Changing a minibinder against thiamine-phosphate synthase

The binder covered a largely hydrophobic surface of thiamine-phosphate synthase from Enterobacterales, formed by an exposed strand, a neighboring helix and adjoining loops.

Target sequence: MALLTFPATEQRLGLYPVVDSVEWIEHLLKAGVRTIQLRIKDLPEQAVESDIAHAIALGRHYQARLFINDYWQLAIKHCAYGVHLGQEDLDIARSSSDQQRAASSRTFHT

Starting binder, 67 residues: QEEIYNLTVKDKRDPDAKVNARLVKTPDGNYFMYINGKGALSDKYWAEVMSFVRAVLRFVKERERRQ

Predicted complex (target, then binder):
């Protein structure tokens, strides 16, 4: 695997909706929200890839900070703005590259 | 973490269709709004959730202006 780093976002997130569907993302973007997390839990990558790709495309269209929760490999594949990871998931994602500790913020640029 | 608001909107026509929205302030000064829902909401209940979202946006914007 090429060198992967997940530098933490340094900008304040502000209001940070965390939603479980692309439909919510589209409605929030139309309402003027520009920082959003897509959080789909406990599904295989194949089941969620099209939703993740669609969310990323919507985020790009509205020039929003759209974070993908947990599915960091798909986020990288589809060029997401960033990811949201727990410490355990972050440790796993970094195991193929330089190891660094992220103490608090869980949102990262890809 | 500090929970500031918690709202549940239910679609009367479908007892399994509901949306929960929680607003939480994190120790680092961000506001997480968790929105979880089952089923499709009718337009009335969708508008209710979006009204809450807009109110939260105003609330957070006012807090940021004073900082």
């Amino acid at each position: 695997m090429a060198l992967l780093t997940f530098p933490a976002t340094e900008q304040r997130l502000g209001l940070y909706p965390v939603v479980d569907s692309v439909e919510w993302i589209e409605h929030l973007l139309k309402a003027g929200v520009r920082t959003i997390q897509l959080r789909i839990k406990d599904l295989p990558e194949q089941a969620v890839e099209s939703d993740i790709a669609h969310a990323i495309a919507l985020g790009r269209h509205y020039q929003a900070r759209l974070f993908i929760n947990d599915y960091w490999q798909l986020a990288i594949k589809h060029c997401a703005y960033g990811v949201h990871l727990g410490q355990e998931d972050l440790d796993i994602a970094r195991s193929s590259s330089d190891q660094q500790r992220a103490a608090s913020s869980r949102t990262f640029h890809t | 973490q500090e929970e500031i608001y918690n709202l549940t909107v239910k679609d009367k026509r479908d007892p399994d269709a509901k949306v929960n929205a929680r607003l939480v302030k994190t120790p680092d000064g961000n506001y997480f709004m968790y929105i979880n829902g089952k089923g499709a909401l009718s337009d009335k209940y969708w508008a209710e959730v979006m009204s809450f979202v807009r109110a939260v946006l105003r609330f957070v914007k006012e807090r940021e202006r004073r900082q």

In the starting model, the binder's third strand paired with the target backbone from Gly14 to Val18, while its helix lay against target Leu15, Trp24, His27 and Leu28. All structures and outcomes here are computational predictions, untested by experiment. Each mutant was built on, and compared with, the best design so far, called the current lead.

Mutant 1. Tyr31→Ser with Asn36→Pro appeared to hurt predicted binding. Binder Tyr31 had rested on target Leu15 and formed backbone hydrogen bonds with Gly14 and Tyr16, whereas Asn36 only grazed Asp20. The mutant could not be placed reliably. Serine offers little hydrophobic surface and proline can disrupt a strand, so either might have contributed.

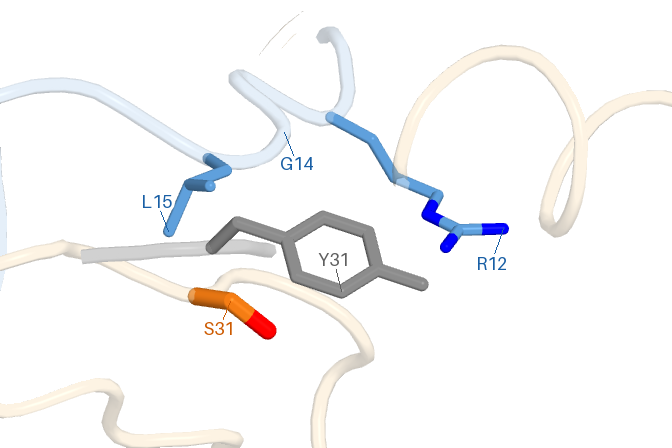
Tyr31→Ser near target Arg12, Gly14 and Leu15, with the old side chain gray, the new one orange and target residues blue. The close-ups each come from a single predicted structure, whose polar contacts are dashed; a bond that most other predictions lack is treated as absent in the text.

Mutant 2. For modelled binding, Asn30→Tyr with Tyr31→Lys was harmful. Binder Asn30 had only brushed the target loop from Arg12 to Gly14. No dependable complex emerged, perhaps because lysine covered target Leu15 less well than the ring it replaced.

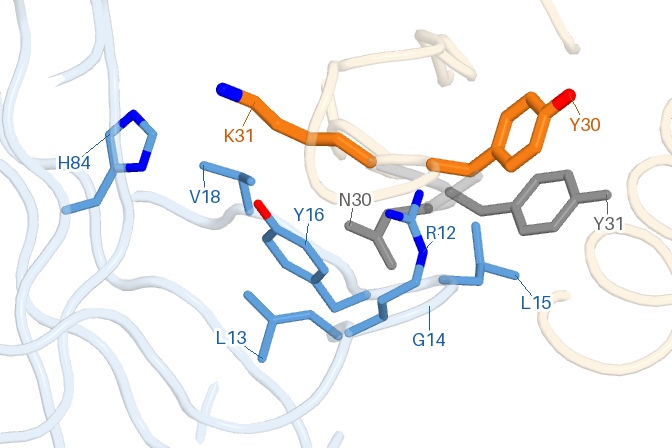
Asn30→Tyr and Tyr31→Lys with target Arg12 through Tyr16, Val18 and His84.

Mutant 3. Tyr31→Met with Leu41→Met was predicted to destabilize binding. Binder Leu41, in a loop, had made no lasting target contact, so suspicion fell on position 31, where hydrophobicity alone may not have sufficed. The binding mode was unresolved, leaving this an inference.

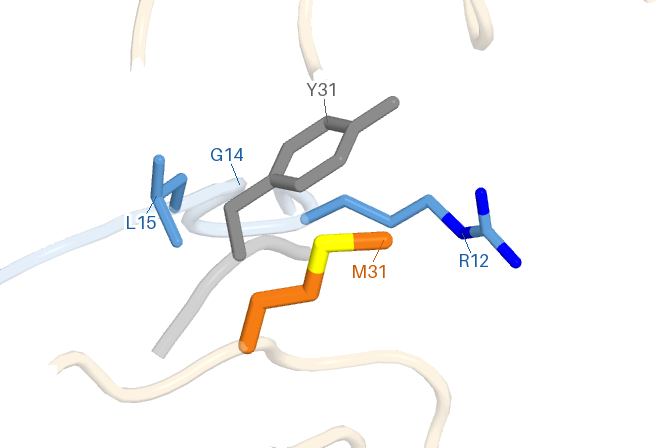
Tyr31→Met beside target Arg12, Gly14 and Leu15.

Mutant 4. Ile35→Glu with Trp46→Leu left the binder's computed hold looser than the current lead's. Binder Ile35 had nestled against target Val19 and Trp24, while Trp46, on the helix, met Glu23 and Trp24 and hydrogen-bonded to His27. The mutant's position was uncertain. A charge on a nonpolar patch and the loss of a broad ring were both plausible costs.

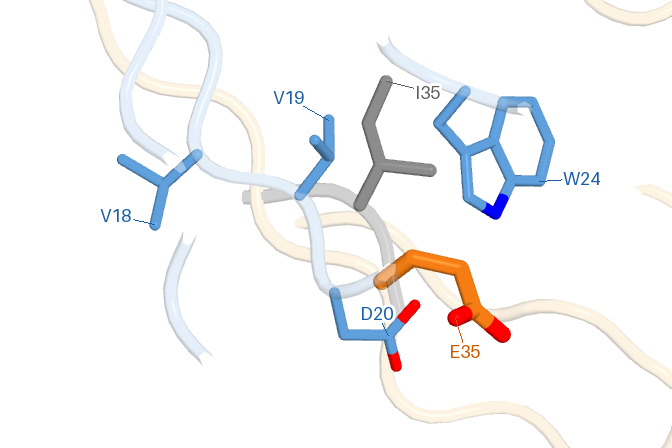
Ile35→Glu, laid onto the earlier design's pose, with target Val18, Val19, Asp20 and Trp24.

Mutant 5. Tyr31→Lys with Ile35→Leu gave an impaired binder in the prediction. No convincing arrangement was found. Leucine preserved the nonpolar character facing target Val19 and Trp24, making the repeated loss of binder Tyr31 the likelier cause.

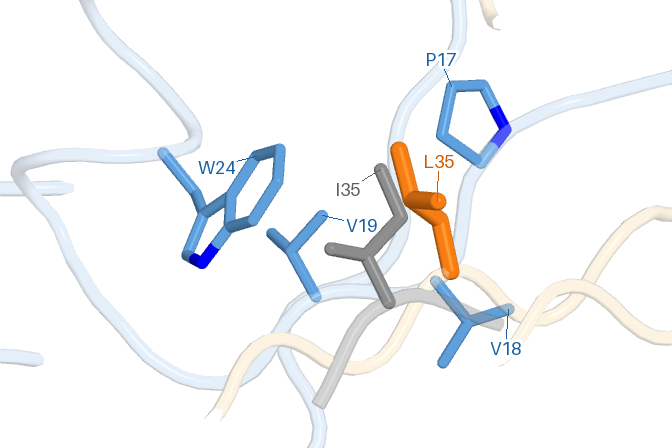
Ile35→Leu beside target Pro17, Val18, Val19 and Trp24.

Mutant 6. Once Asn30→Tyr and Ile35→Phe were introduced, the modelled interaction weakened. Both enlarged side chains on the binder's pairing strand. Phenylalanine may have been too bulky beside target Val19 and Trp24, but without a trustworthy complex, crowding remained a guess.

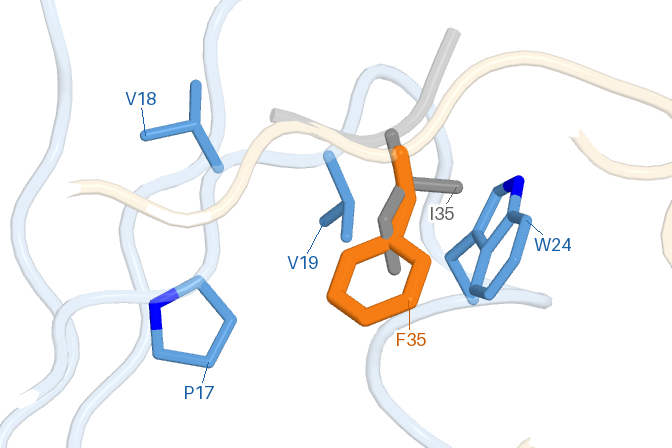
Ile35→Phe beside target Pro17, Val18, Val19 and Trp24.

Mutant 7. Phe32→Tyr with Met33→Asp seemed to hurt computed binding. Binder Phe32 had leaned on target Tyr16 and His84. Met33 had covered Leu15 and Pro17, its backbone bonded to Tyr16 and Val18. The mutant found no clear seat, possibly because aspartate is costly to bury and forms strands poorly.

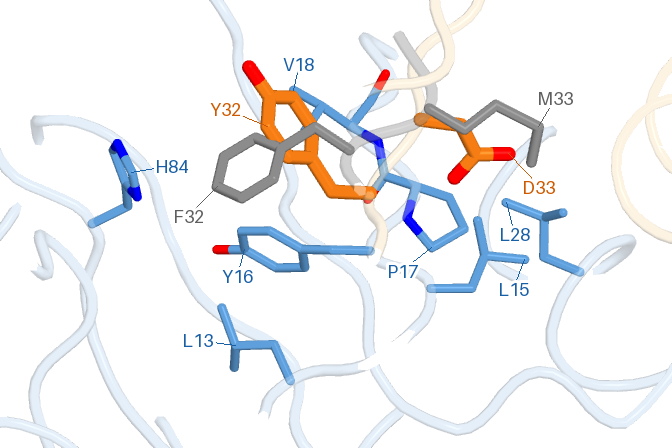
Phe32→Tyr and Met33→Asp, laid onto the earlier design's pose, with target residues including Leu15, Tyr16, Pro17 and His84.

Mutant 8. Asn30→Gln with Tyr34→Trp was detrimental to predicted binding. Binder Tyr34 had lain against target Val18, and Asn30 sat at the interface's rim. Both changes kept similar chemistry while adding size, yet docking became uncertain. The earlier contacts did not explain why.

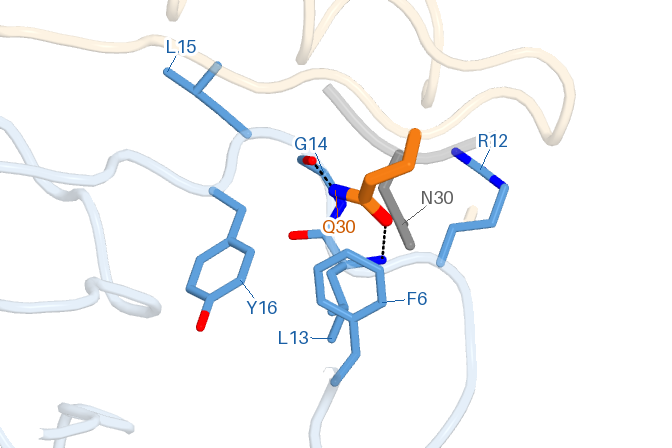
Asn30→Gln near target Phe6 and Arg12 through Tyr16.

Mutant 9. Val19→Pro with Met33→Glu was destabilizing for the modelled complex, which had no well-defined geometry. Binder Val19, on the second strand, had touched target Trp24. Proline may have distorted that strand, while glutamate again brought a negative charge to the position facing target Leu15 and Pro17.

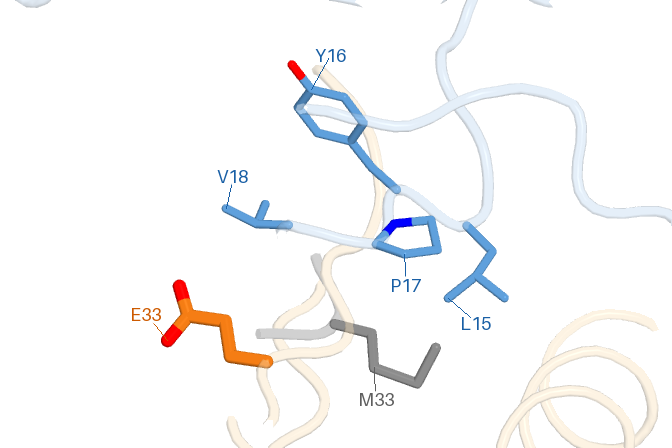
Met33→Glu, laid onto the earlier design's pose, with target Leu15 through Val18.

Mutant 10. Met33→Leu with Leu57→Lys made the predicted hold far tighter. Binder Leu33 kept methionine's contacts with target Leu15 and Pro17 and its backbone pairing. On the helix, Lys57 still met target Leu15 and Val33, presumably through its hydrocarbon stem. Leucine's lower flexibility might have helped, but these unchanged partners did not explain the gain, and neither change was tested alone. Both were carried forward in the new lead.

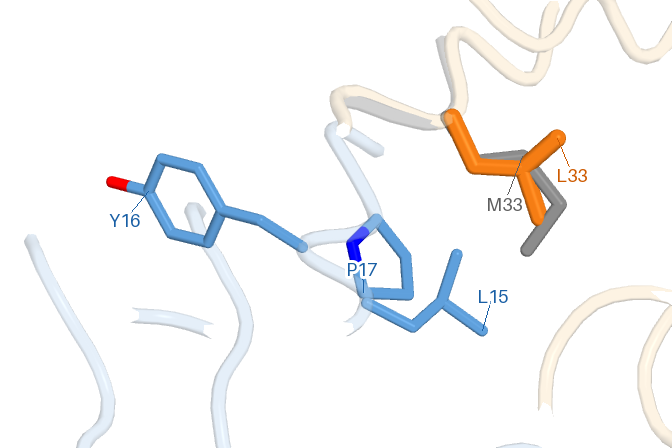
Met33→Leu beside target Leu15, Tyr16 and Pro17.

Mutant 11. Phe32→Leu with Leu33→Ala produced a severely impaired binder by prediction. In the current lead, binder Phe32 reached target Tyr16, His84 and Phe108, while Leu33 covered Leu15 and Pro17. Shrinking both probably removed too much packing from the middle of the strand, and no reliable complex remained.

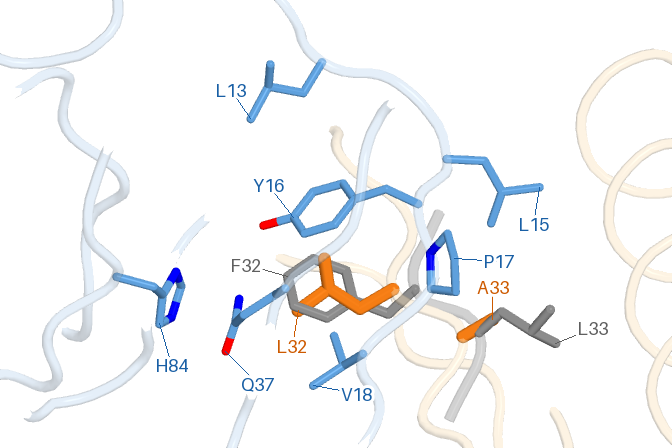
Phe32→Leu and Leu33→Ala with target residues including Leu15, Tyr16, Pro17 and His84.

Mutant 12. With Tyr31→Trp and Met50→Leu in place, the computed interaction weakened sharply. In the current lead, binder Tyr31 bonded through its backbone to target Tyr16, and helix residue Met50 lay against His27 and Leu28. The mutant's placement was doubtful. A larger ring or a shorter, branched side chain could each have spoiled the fit.

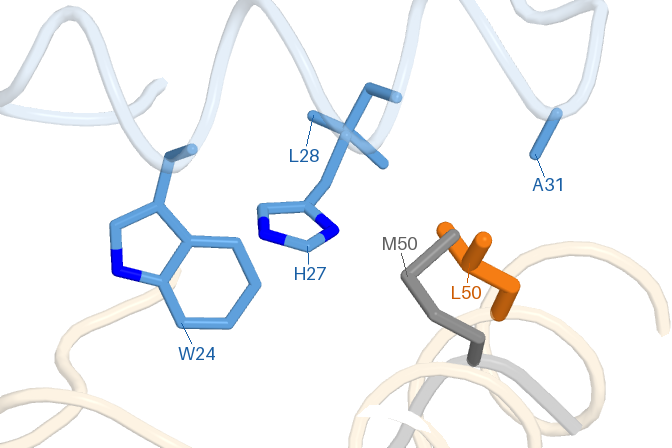
Met50→Leu facing target Trp24, His27, Leu28 and Ala31.

Mutant 13. Phe32→Lys with Lys57→Leu looked very damaging to predicted binding. Binder Lys32 retained target Tyr16 but lost His84 and Phe108, while Leu57 kept lysine's partners. Binder Tyr31 gained contacts with target Gly14 and Leu15, and Gly37 bonded to Asp20, without making up the difference. The missing ring was a plausible cause, though reverting position 57 may also have mattered.

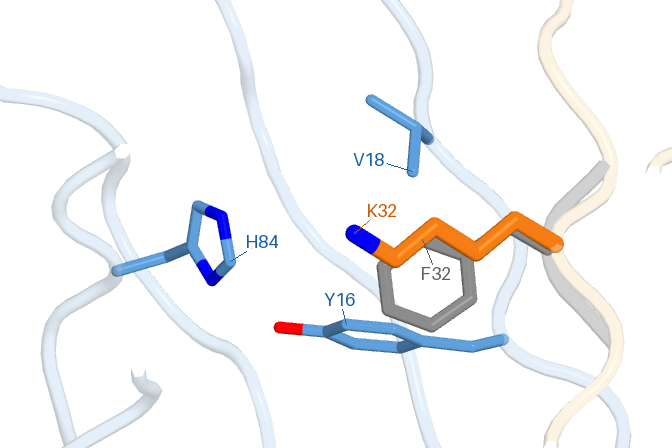
Phe32→Lys, with the old binder laid onto the new pose, near target Tyr16, Val18 and His84.

Mutant 14. For computed binding, Asp28→Met with Val49→Phe was harmful. Binder loop position 28 lost its faint contact with target Phe108. Phe49 still met Trp24, but binder Leu33, Trp46 and Val53 parted from target Pro17, Glu23 and Leu28, respectively. The larger ring may have propped the helix away.

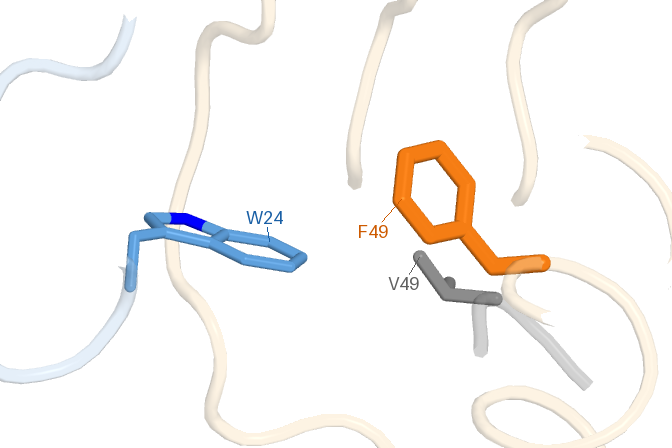
Val49→Phe against target Trp24.

Mutant 15. Tyr34→Asn with Glu64→Asp was strongly destabilizing in the prediction. Binder Asp64, on the helix, formed a salt bridge with target Arg12, which glutamate had only skimmed. However, Asn34 scarcely reached target Val18, although binder Phe32 now touched it, and Trp46 lost Glu23. A peripheral charge pair apparently could not replace tyrosine's packing.

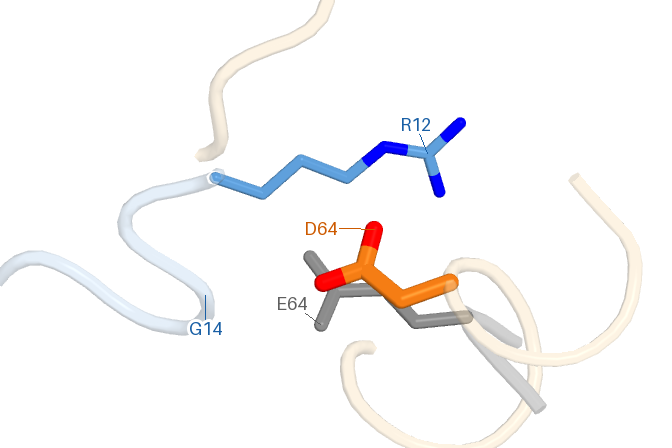
Glu64→Asp near target Arg12 and Gly14.

Mutant 16. Phe32→Leu with Lys57→Met left the modelled hold far looser. Binder Leu32 kept only target Tyr16, while Met57 retained Leu15 and Val33. New backbone bonds formed to target Gly14 and Asp20, but contacts with Leu13 and Leu28 disappeared. As in mutant 13, the loss of the ring could not be separated from the loss of Lys57.

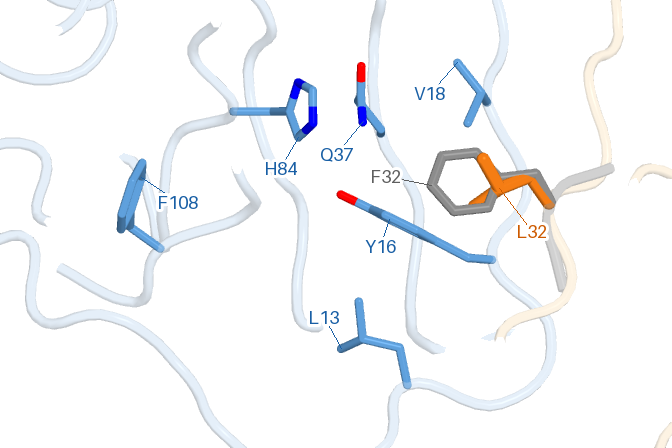
Phe32→Leu with target residues including Tyr16, His84 and Phe108.

Mutant 17. Leu33→Val with Met50→Val yielded a much poorer predicted binder, with no settled orientation. Both side chains became shorter, and valine may have struggled to reach target Leu15 and Pro17 from the strand, or His27 and Leu28 from the helix.

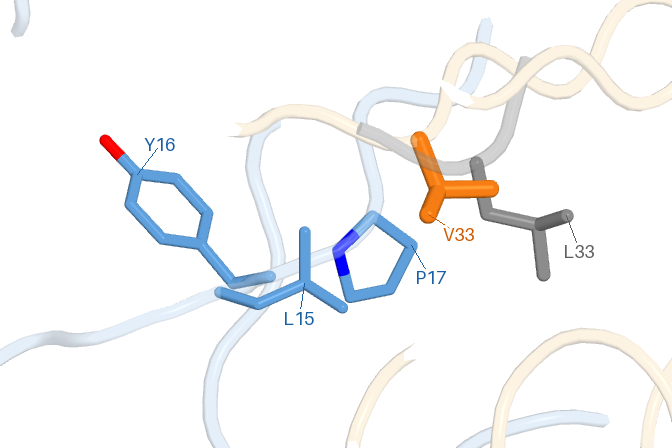
Leu33→Val beside target Leu15, Tyr16 and Pro17.

Mutant 18. Once Ile35→Leu and Gly37→Pro were introduced, the predicted interaction strengthened. Binder Leu35 preserved isoleucine's contacts, and Pro37 settled against target Trp24, where glycine had made no stable contact. Binder Met50 also reached Trp24, and Asn30 and Tyr31 gained hydrogen bonds to the backbone of target Leu13 and Gly14, though Leu33 lost Pro17. Fuller coverage of Trp24 may explain the pair's gain, and both changes were kept.

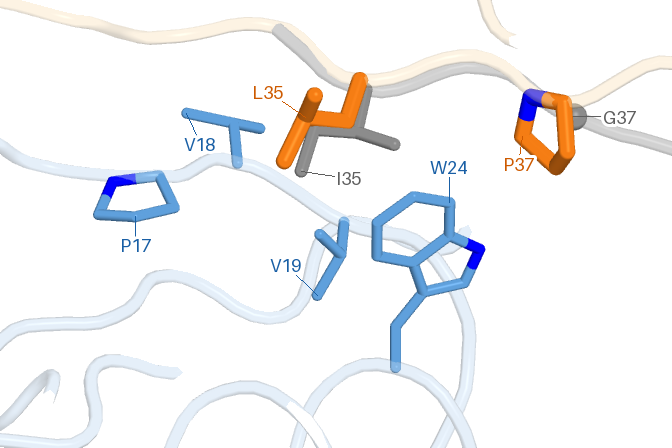
Ile35→Leu and Gly37→Pro with target Pro17, Val18, Val19 and Trp24.

Mutant 18 was the best design overall, carrying Met33→Leu, Ile35→Leu, Gly37→Pro and Leu57→Lys. It was predicted to bind far better than the start, with a confidently modelled interface in which binder Lys57 also hydrogen-bonded to the backbone of target Gly32.

Final binder: QEEIYNLTVKDKRDPDAKVNARLVKTPDGNYFLYLNPKGALSDKYWAEVMSFVRAVKRFVKERERRQ

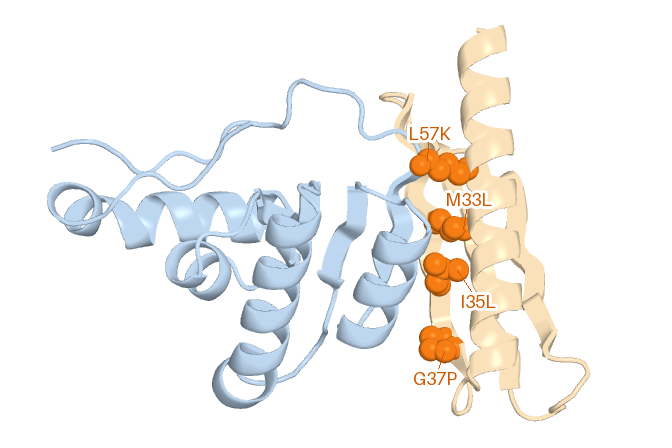
The final complex, with the target pale blue, the binder pale orange and side chains differing from the start as orange spheres.

For this target, the predictions favored a binder strand paired with target Gly14, Tyr16 and Val18. Along it, they favored tyrosine at 31, phenylalanine at 32 against target Tyr16 and His84, leucine at 33 against Leu15, and tyrosine at 34 over Val18. Target Trp24 was best surrounded by nonpolar side chains: binder Val19, Leu35, Pro37, Trp46, Val49 and Met50. Further along the helix, Val53 covered target Leu28, while Val56, Val60 and Lys57 gathered around Leu15.

The predictions disfavored mutants with acidic residues at binder positions 33 or 35, small residues at 33, extra bulk at 35 or 49, or replacements for Tyr31, Phe32, Tyr34, Trp46 or Met50. Added hydrogen bonds or a salt bridge did not rescue mutants that lost aromatic packing. Because every mutant carried two changes, these preferences for individual positions remain inferences.